Interviewer: The target is a DUF924 domain-containing protein from Betaproteobacteria.

Target sequence: MNPDDVLSFWFGEQREVRAEWFRKDAEFDTQISTKFLATVEAAAQGELNHWLETPLHSLAYIILLDQFPRNIFRNSARSFAYDHLALQAAKNMIHAGLNTQLQTLEQLFIYLPLEHSENLADQELTLSLMSQWQNEPQLQGFYDYAVKHHAVIQRFGRFPHRNALLGRSSTAEELSYLTLPGSGF

Starting minibinder: MLEKLRDAIDAWGADDTKKNRKAIIKTLRKNAKALEKIAIADGSLNARVDLKDLRKHMKKLRKLDVDDPNGIANLALESIRITHSVLEGMKPF

Modelled complex:
């Protein structure tokens, strides 16, 4: 699979917000696993670093390593195994200003690796980058989720929902928080 | 179902007693049975995936020892995750 295969699959023909991005969908998960598992593994082994040569192909690389593992490896630590690669690629694009060449929905997926980081500075950068969306009715939801992620890292220093998968002991305060509606984002 | 679990977790967090541990375990087992009924009635592909996950969880709950606080915390977290998956259908974290 090449970068355009990733982009065509993820954004679809209409290039609008898709429910499957934010809702569990077993058929969508199966499609991703069937089509892209081998490509995810190739990227994880460093075989796809040439994708990082252009902004659009870097976006495909980031989606491949930040989003697809979450669909393929649900309820496994493997969901997060390649986050560090996607995060570094996203930071490199942002520091070079290359994110500004991309469309708003494309920018969302550049910023999500930072939103997924347990580092408070990465969370603060996400809020700064998404701040222009807070007053846009169609985009404010993305900003609101970034605010919620930041609050969790600010409060706990980590995402409590990952604790069991990562072999980390949860506190009662973390467990109590997770019982609240929407705490799983 | 998560409100009662939260009450049990909060009580346990305030005072780690055998009584409070038993209350969590009882709530986890009750919630798992309720979730199983919901997932079976749904019948969708998503619900079938959830049901497989839930049945593994129920097997662990049968073996849960009141003298294993880390096991209680791990299964409470797992129960919370499965509850959100079954009732809300949201993409997990």
């Amino acid at each position: 699979m090449n970068p355009d295969d990733v982009l065509s699959f993820w954004f679809g023909e209409q290039r609008e917000v898709r429910a499957e991005w934010f809702r569990k969908d077993a058929e969508f998960d199966t499609q991703i696993s069937t089509k892209f598992l081998a490509t995810v593994e190739a990227a994880a082994q460093g075989e796809l670093n040439h994708w990082l040569e252009t902004p659009l192909h870097s976006l495909a690389y980031i989606i491949l390593l930040d989003q697809f593992p979450r669909n393929i490896f649900r309820n496994s630590a493997r969901s997060f195994a390649y986050d560090h690669l996607a995060l570094q690629a996203a930071k490199n694009m942002i520091h070079a200003g290359l994110n500004t060449q991309l469309q708003t929905l494309e920018q969302l997926f550049i910023y999500l690796p930072l939103e997924h980081s347990e580092n408070l500075a990465d969370q603060e950068l996400t809020l700064s980058l998404m701040s222009q969306w807070q007053n846009e009715p169609q985009l404010q939801g993305f900003y609101d989720y970034a605010v919620k992620h930041h609050a969790v890292i600010q409060r706990f220093g980590r995402f409590p929902h990952r604790n069991a998968l990562l072999g980390r002991s949860s506190t009662a305060e973390e467990l109590s928080y997770l019982t609240l509606p929407g705490s799983g984002f | 179902m998560l409100e009662k679990l939260r009450d049990a977790i909060d009580a346990w967090g305030a005072d780690d007693t055998k009584k409070n541990r038993k209350a969590i375990i009882k709530t986890l087992r009750k919630n798992a049975k309720a979730l199983e009924k919901i997932a079976i009635a749904d019948g969708s592909l998503n619900a079938r995936v959830d049901l497989k996950d839930l049945r593994k969880h129920m097997k662990k709950l049968r073996k849960l020892d009141v003298d294993d606080p880390n096991g209680i915390a791990n299964l409470a977290l797992e129960s919370i995750r499965i509850t959100h998956s079954v009732l809300e259908g949201m993409k997990p974290f």

Designer: All structures and outcomes here are computed predictions, untested by experiment.

Interviewer: Binder Leu2 touches target Thr179, Asp50 forms a salt bridge with target Lys24, Asp53 hydrogen-bonds to target Asn75, and Glu88 grazes target Pro181. Would you estimate that L2F, D50A, D53W and E88R together strengthen, weaken or preserve binding?

Designer: Weaken it greatly, by this estimate. Phe2 keeps its contact, but both aspartate interactions vanish and the binder shifts. Those polar links may hold helix 3 in place.

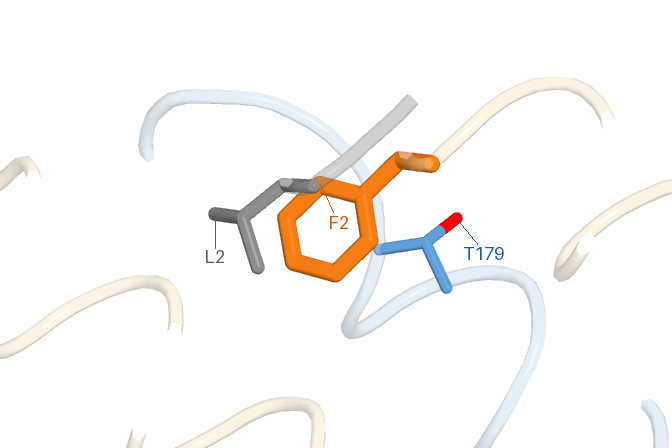
L2F beside target Thr179, with the old side chain gray, the new one orange and target residues blue. Throughout, dashed lines are the polar contacts of just the one model drawn; the text follows the consensus of the predictions, so the two can differ.

Interviewer: Ala73, in binder helix 4, brushes target Ser170 and Leu175. Is binding better after A73Q, or not?

Designer: It's predicted to be far worse. Glutamine hydrogen-bonds to Ser170's backbone, but binder Ile9 loses target Ala172 and Ser176. The added bulk may disturb neighbouring packing.

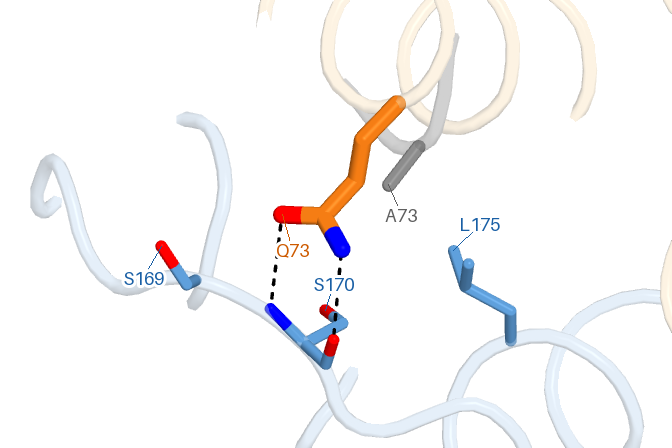
A73Q with target Ser169, Ser170 and Leu175.

Interviewer: In the binder's tail, Gly89 skims target Arg23 and Lys24, while Lys91 rests against target Phe22 and Arg23. Can I order L2Q, A73S, G89A and K91P together without losing binding?

Designer: No, predicted binding drops sharply. Pro91 meets target Gly184 and Phe185 instead, and contacts with target Asn75 are lost. Proline may redirect the tail, though its effect isn't isolated.

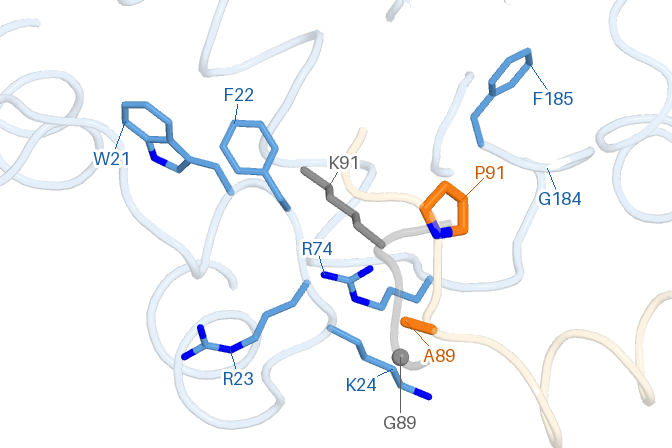
K91P and G89A with target Phe22, Arg23, Gly184 and Phe185.

Interviewer: Binder Leu45 touches target Ala26, His84 hydrogen-bonds to target Leu178's backbone, and Met90 grazes target Phe185. Could you check whether L2S, L45Y, H84I and M90Y give the target a stronger partner?

Designer: No, a much weaker one is predicted. This mutant can't be placed reliably, so its contacts offer no explanation, although isoleucine cannot make histidine's side-chain hydrogen bond.

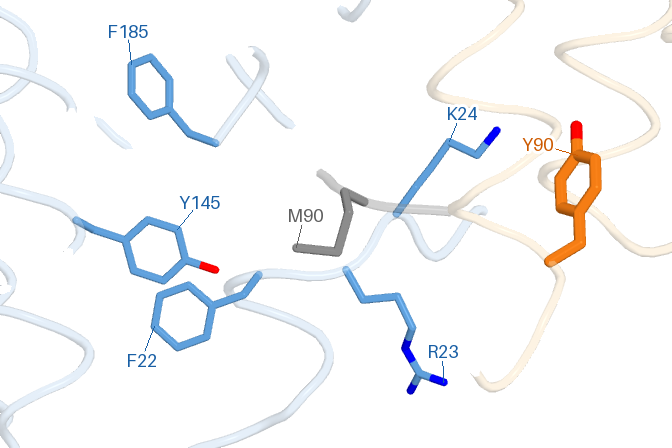
M90Y laid onto the earlier pose, near target Phe22, Tyr145 and Phe185.

Interviewer: Arg6, in binder helix 1, lies against target Thr179 and Leu180. Does the R6L mutant bind more tightly than the best design so far?

Designer: No, less tightly, as modelled. Leucine touches target Ser176 and Thr179 but misses Leu180, perhaps for lack of reach.

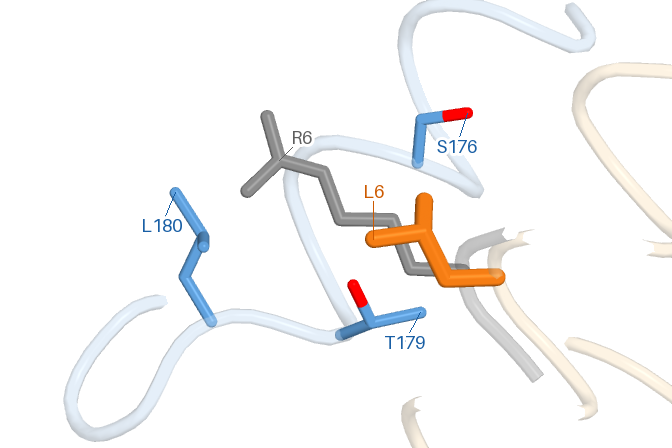
R6L with target Ser176, Thr179 and Leu180.

Interviewer: Binder Asn46 hydrogen-bonds to the target backbone at Lys24 and Ala26, and Phe93 touches target His161 and Gly184. What's your estimate for L45K, N46E, G89P and F93I?

Designer: They weaken binding greatly, by this estimate. Ile93 enters a hydrophobic target pocket of Trp21, Phe22, Phe109 and Leu112, and Pro89 bonds to Lys24's backbone. But Glu46 lacks asparagine's bond to that backbone, and the hydrogen bonds to target Asn75 disappear. Those losses may outweigh the tail's gains.

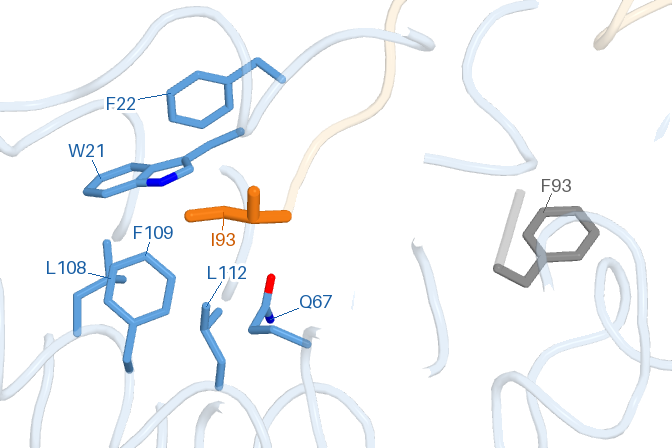
F93I, with the old binder laid onto the new pose, near target Trp21, Phe22, Phe109 and Leu112.

Interviewer: Is binding better after F93V alone, replacing the ring that touches target His161 and Gly184?

Designer: Not better; predicted to be about unchanged. Valine touches target Phe80 and His161, and its backbone bonds to target Arg70, suggesting the ring is dispensable. The starting design remains the best so far.

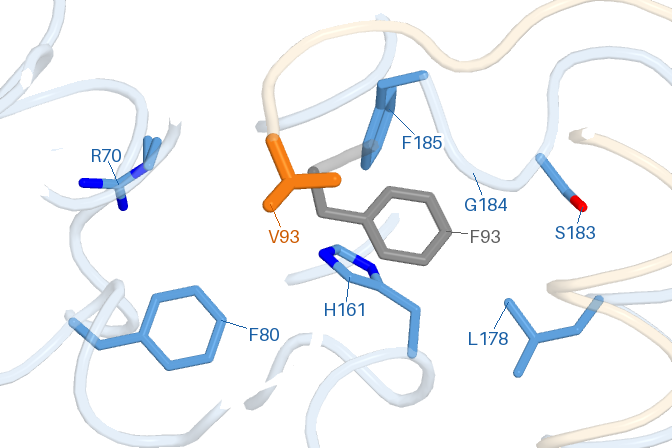
F93V with target Arg70, Phe80 and His161.

Interviewer: Binder Lys91 sits against target Phe22 and Arg23. Can I order K91R without worrying about losing binding?

Designer: Yes, binding is predicted to improve, so K91R carries forward. Arginine keeps those contacts and hydrogen-bonds to target Gln67, Asn71 and the backbones of Trp21 and Phe22. Its guanidinium group offers more hydrogen-bond donors than lysine's amine, which probably outweighs repulsion from nearby target Arg74.

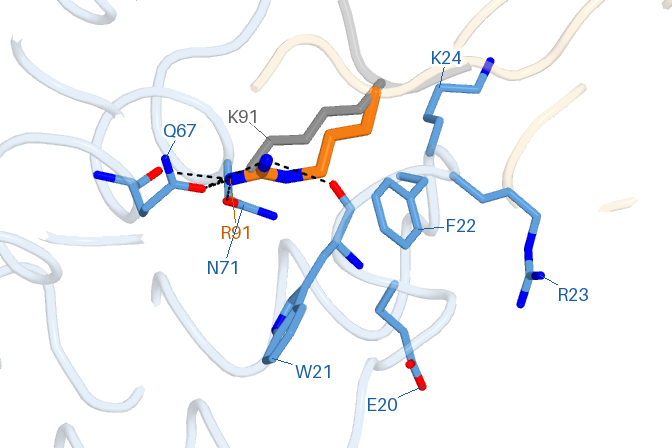
K91R with target Trp21, Phe22, Gln67 and Asn71.

Interviewer: Binder Arg91 now holds that network, while Ser85 hydrogen-bonds to target Lys24. Do A73L, S85D, M90Q and R91Q make a stronger partner?

Designer: No, a far weaker one, by prediction. Gln91 bonds to target Trp21 and Arg74 but loses Gln67 and Asn71, while Asp85 hardly reaches Lys24 despite its opposite charge. The missing hydrogen bonds plausibly contribute.

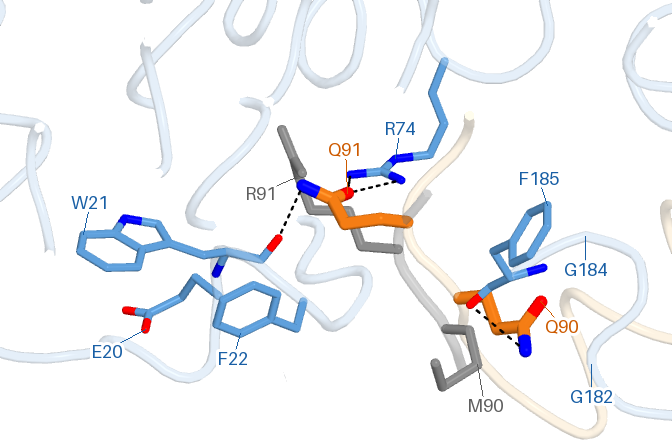
R91Q and M90Q with target Trp21, Phe22, Arg74 and Phe185.

Interviewer: Ile24, in binder helix 2, has no lasting contact with the target. Does the I24V mutant bind more tightly?

Designer: No, far less tightly, as computed. Valine makes no lasting contact either, and the small changes elsewhere don't explain the drop. The binder's own packing might suffer.

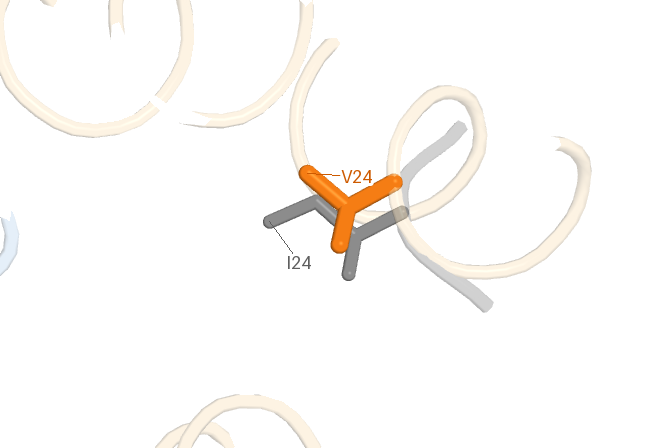
I24V, with no target residue close enough to draw.

Interviewer: In the best design so far, binder Arg6 hydrogen-bonds to target Ser176 and touches Thr179 and Leu180. Does R6K strengthen, weaken or preserve binding?

Designer: Preserves it, by this estimate. Lysine reproduces those contacts, probably because it is also long and positively charged. Arg6 stays.

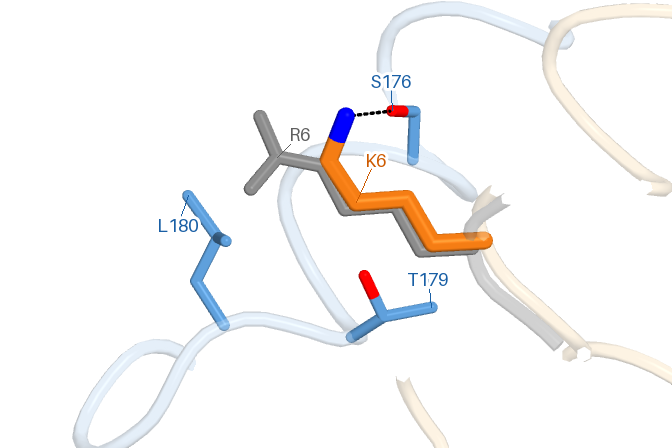
R6K with target Ser176, Thr179 and Leu180.

Interviewer: Ser85, in binder helix 4, hydrogen-bonds to target Lys24. Is binding better after S85G, or not?

Designer: It's worse, in the prediction. Glycine has no hydroxyl and loses that bond, and its flexibility may also loosen the helix.

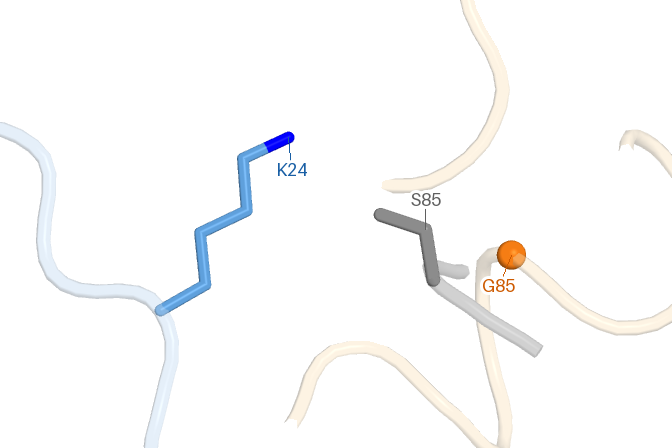
S85G with target Lys24.

Interviewer: Binder Val49 brushes target Ala26, Asp50 pairs with target Lys24, and Met90 skims target Phe22. Can I order R6K, V49T, D50E and M90L without losing binding?

Designer: No, binding is expected to drop. Lys6 keeps its contacts, but the other mutated residues disengage. Since R6K alone is neutral, the lost salt bridge is a plausible cause: glutamate keeps the charge but may be too long.

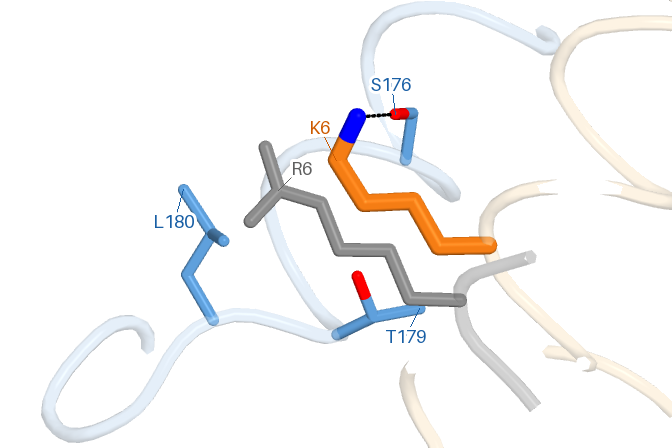
R6K in this combination, with target Ser176, Thr179 and Leu180.

Interviewer: Binder Leu77 contacts target Asn163, Ala164 and Leu175. In the tail, Gly89 now bonds to target Lys24's backbone, Met90 grazes target Phe22, and Phe93 now occupies the hydrophobic pocket. Do L77A, G89P, M90H and F93L give the target a stronger partner?

Designer: Yes, a far stronger one is predicted, and all four carry forward. His90 hydrogen-bonds to the backbones of target Phe22 and Phe185. Leu93 nestles against target Trp21, Phe22 and Leu112, its backbone bonding to target Gln67 and His116. Pro89 keeps the backbone bond and may stiffen the tail, while the smaller Ala77 may let helix 4 settle, as binder Ala76, Arg81 and His84 gain contacts. No mutation earns the credit alone, and G89P also appears in a mutant that fares far worse.

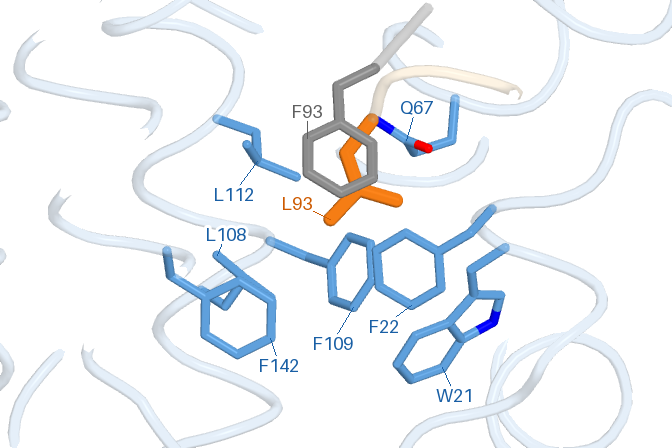
F93L with target Trp21, Phe22, Gln67 and Leu112.

Interviewer: Ile9, in binder helix 1, touches target Leu175. Does the I9L mutant bind more tightly than the best design so far?

Designer: No, about as tightly, as modelled. Leucine keeps that contact, although binder Ala76 loses its own with Leu175. Either hydrophobic shape seems adequate, and Ile9 stays.

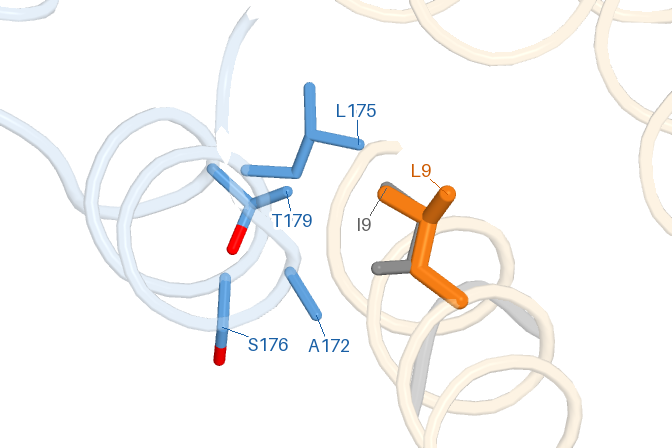
I9L with target Ala172, Leu175, Ser176 and Thr179.

Interviewer: Which design is best overall?

Designer: The one carrying L77A, G89P, M90H, K91R and F93L. It is predicted to bind far better than the start, with a confidently modelled interface.

Final sequence: MLEKLRDAIDAWGADDTKKNRKAIIKTLRKNAKALEKIAIADGSLNARVDLKDLRKHMKKLRKLDVDDPNGIANLAAESIRITHSVLEPHRPL

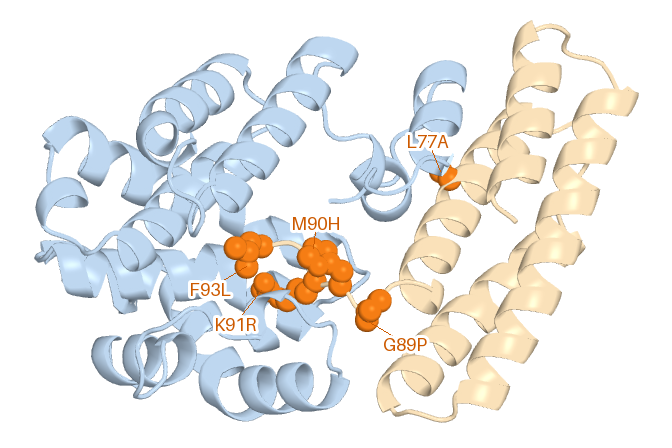
The final complex, with the target pale blue, the binder pale orange and side chains that differ from the start as orange spheres.

Interviewer: What does this target want from a binder?

Designer: The predictions favor a tail anchored around target Trp21 and Phe22. The clearest evidence is for binder Arg91, donating hydrogen bonds to target Gln67 and Asn71. The binder's rigid Pro89, polar His90, hydrophobic Leu93 and small Ala77 are supported as a group.

On the binder's helices, they favor Asp50 and Ser85 facing target Lys24, Asn46 and His84 bonding to target backbone, a long positive side chain at position 6, and an aliphatic one at 9. They argue against glutamine at 73, glycine at 85, and trimming binder Ile24 to valine, even though it makes no lasting contact with the target.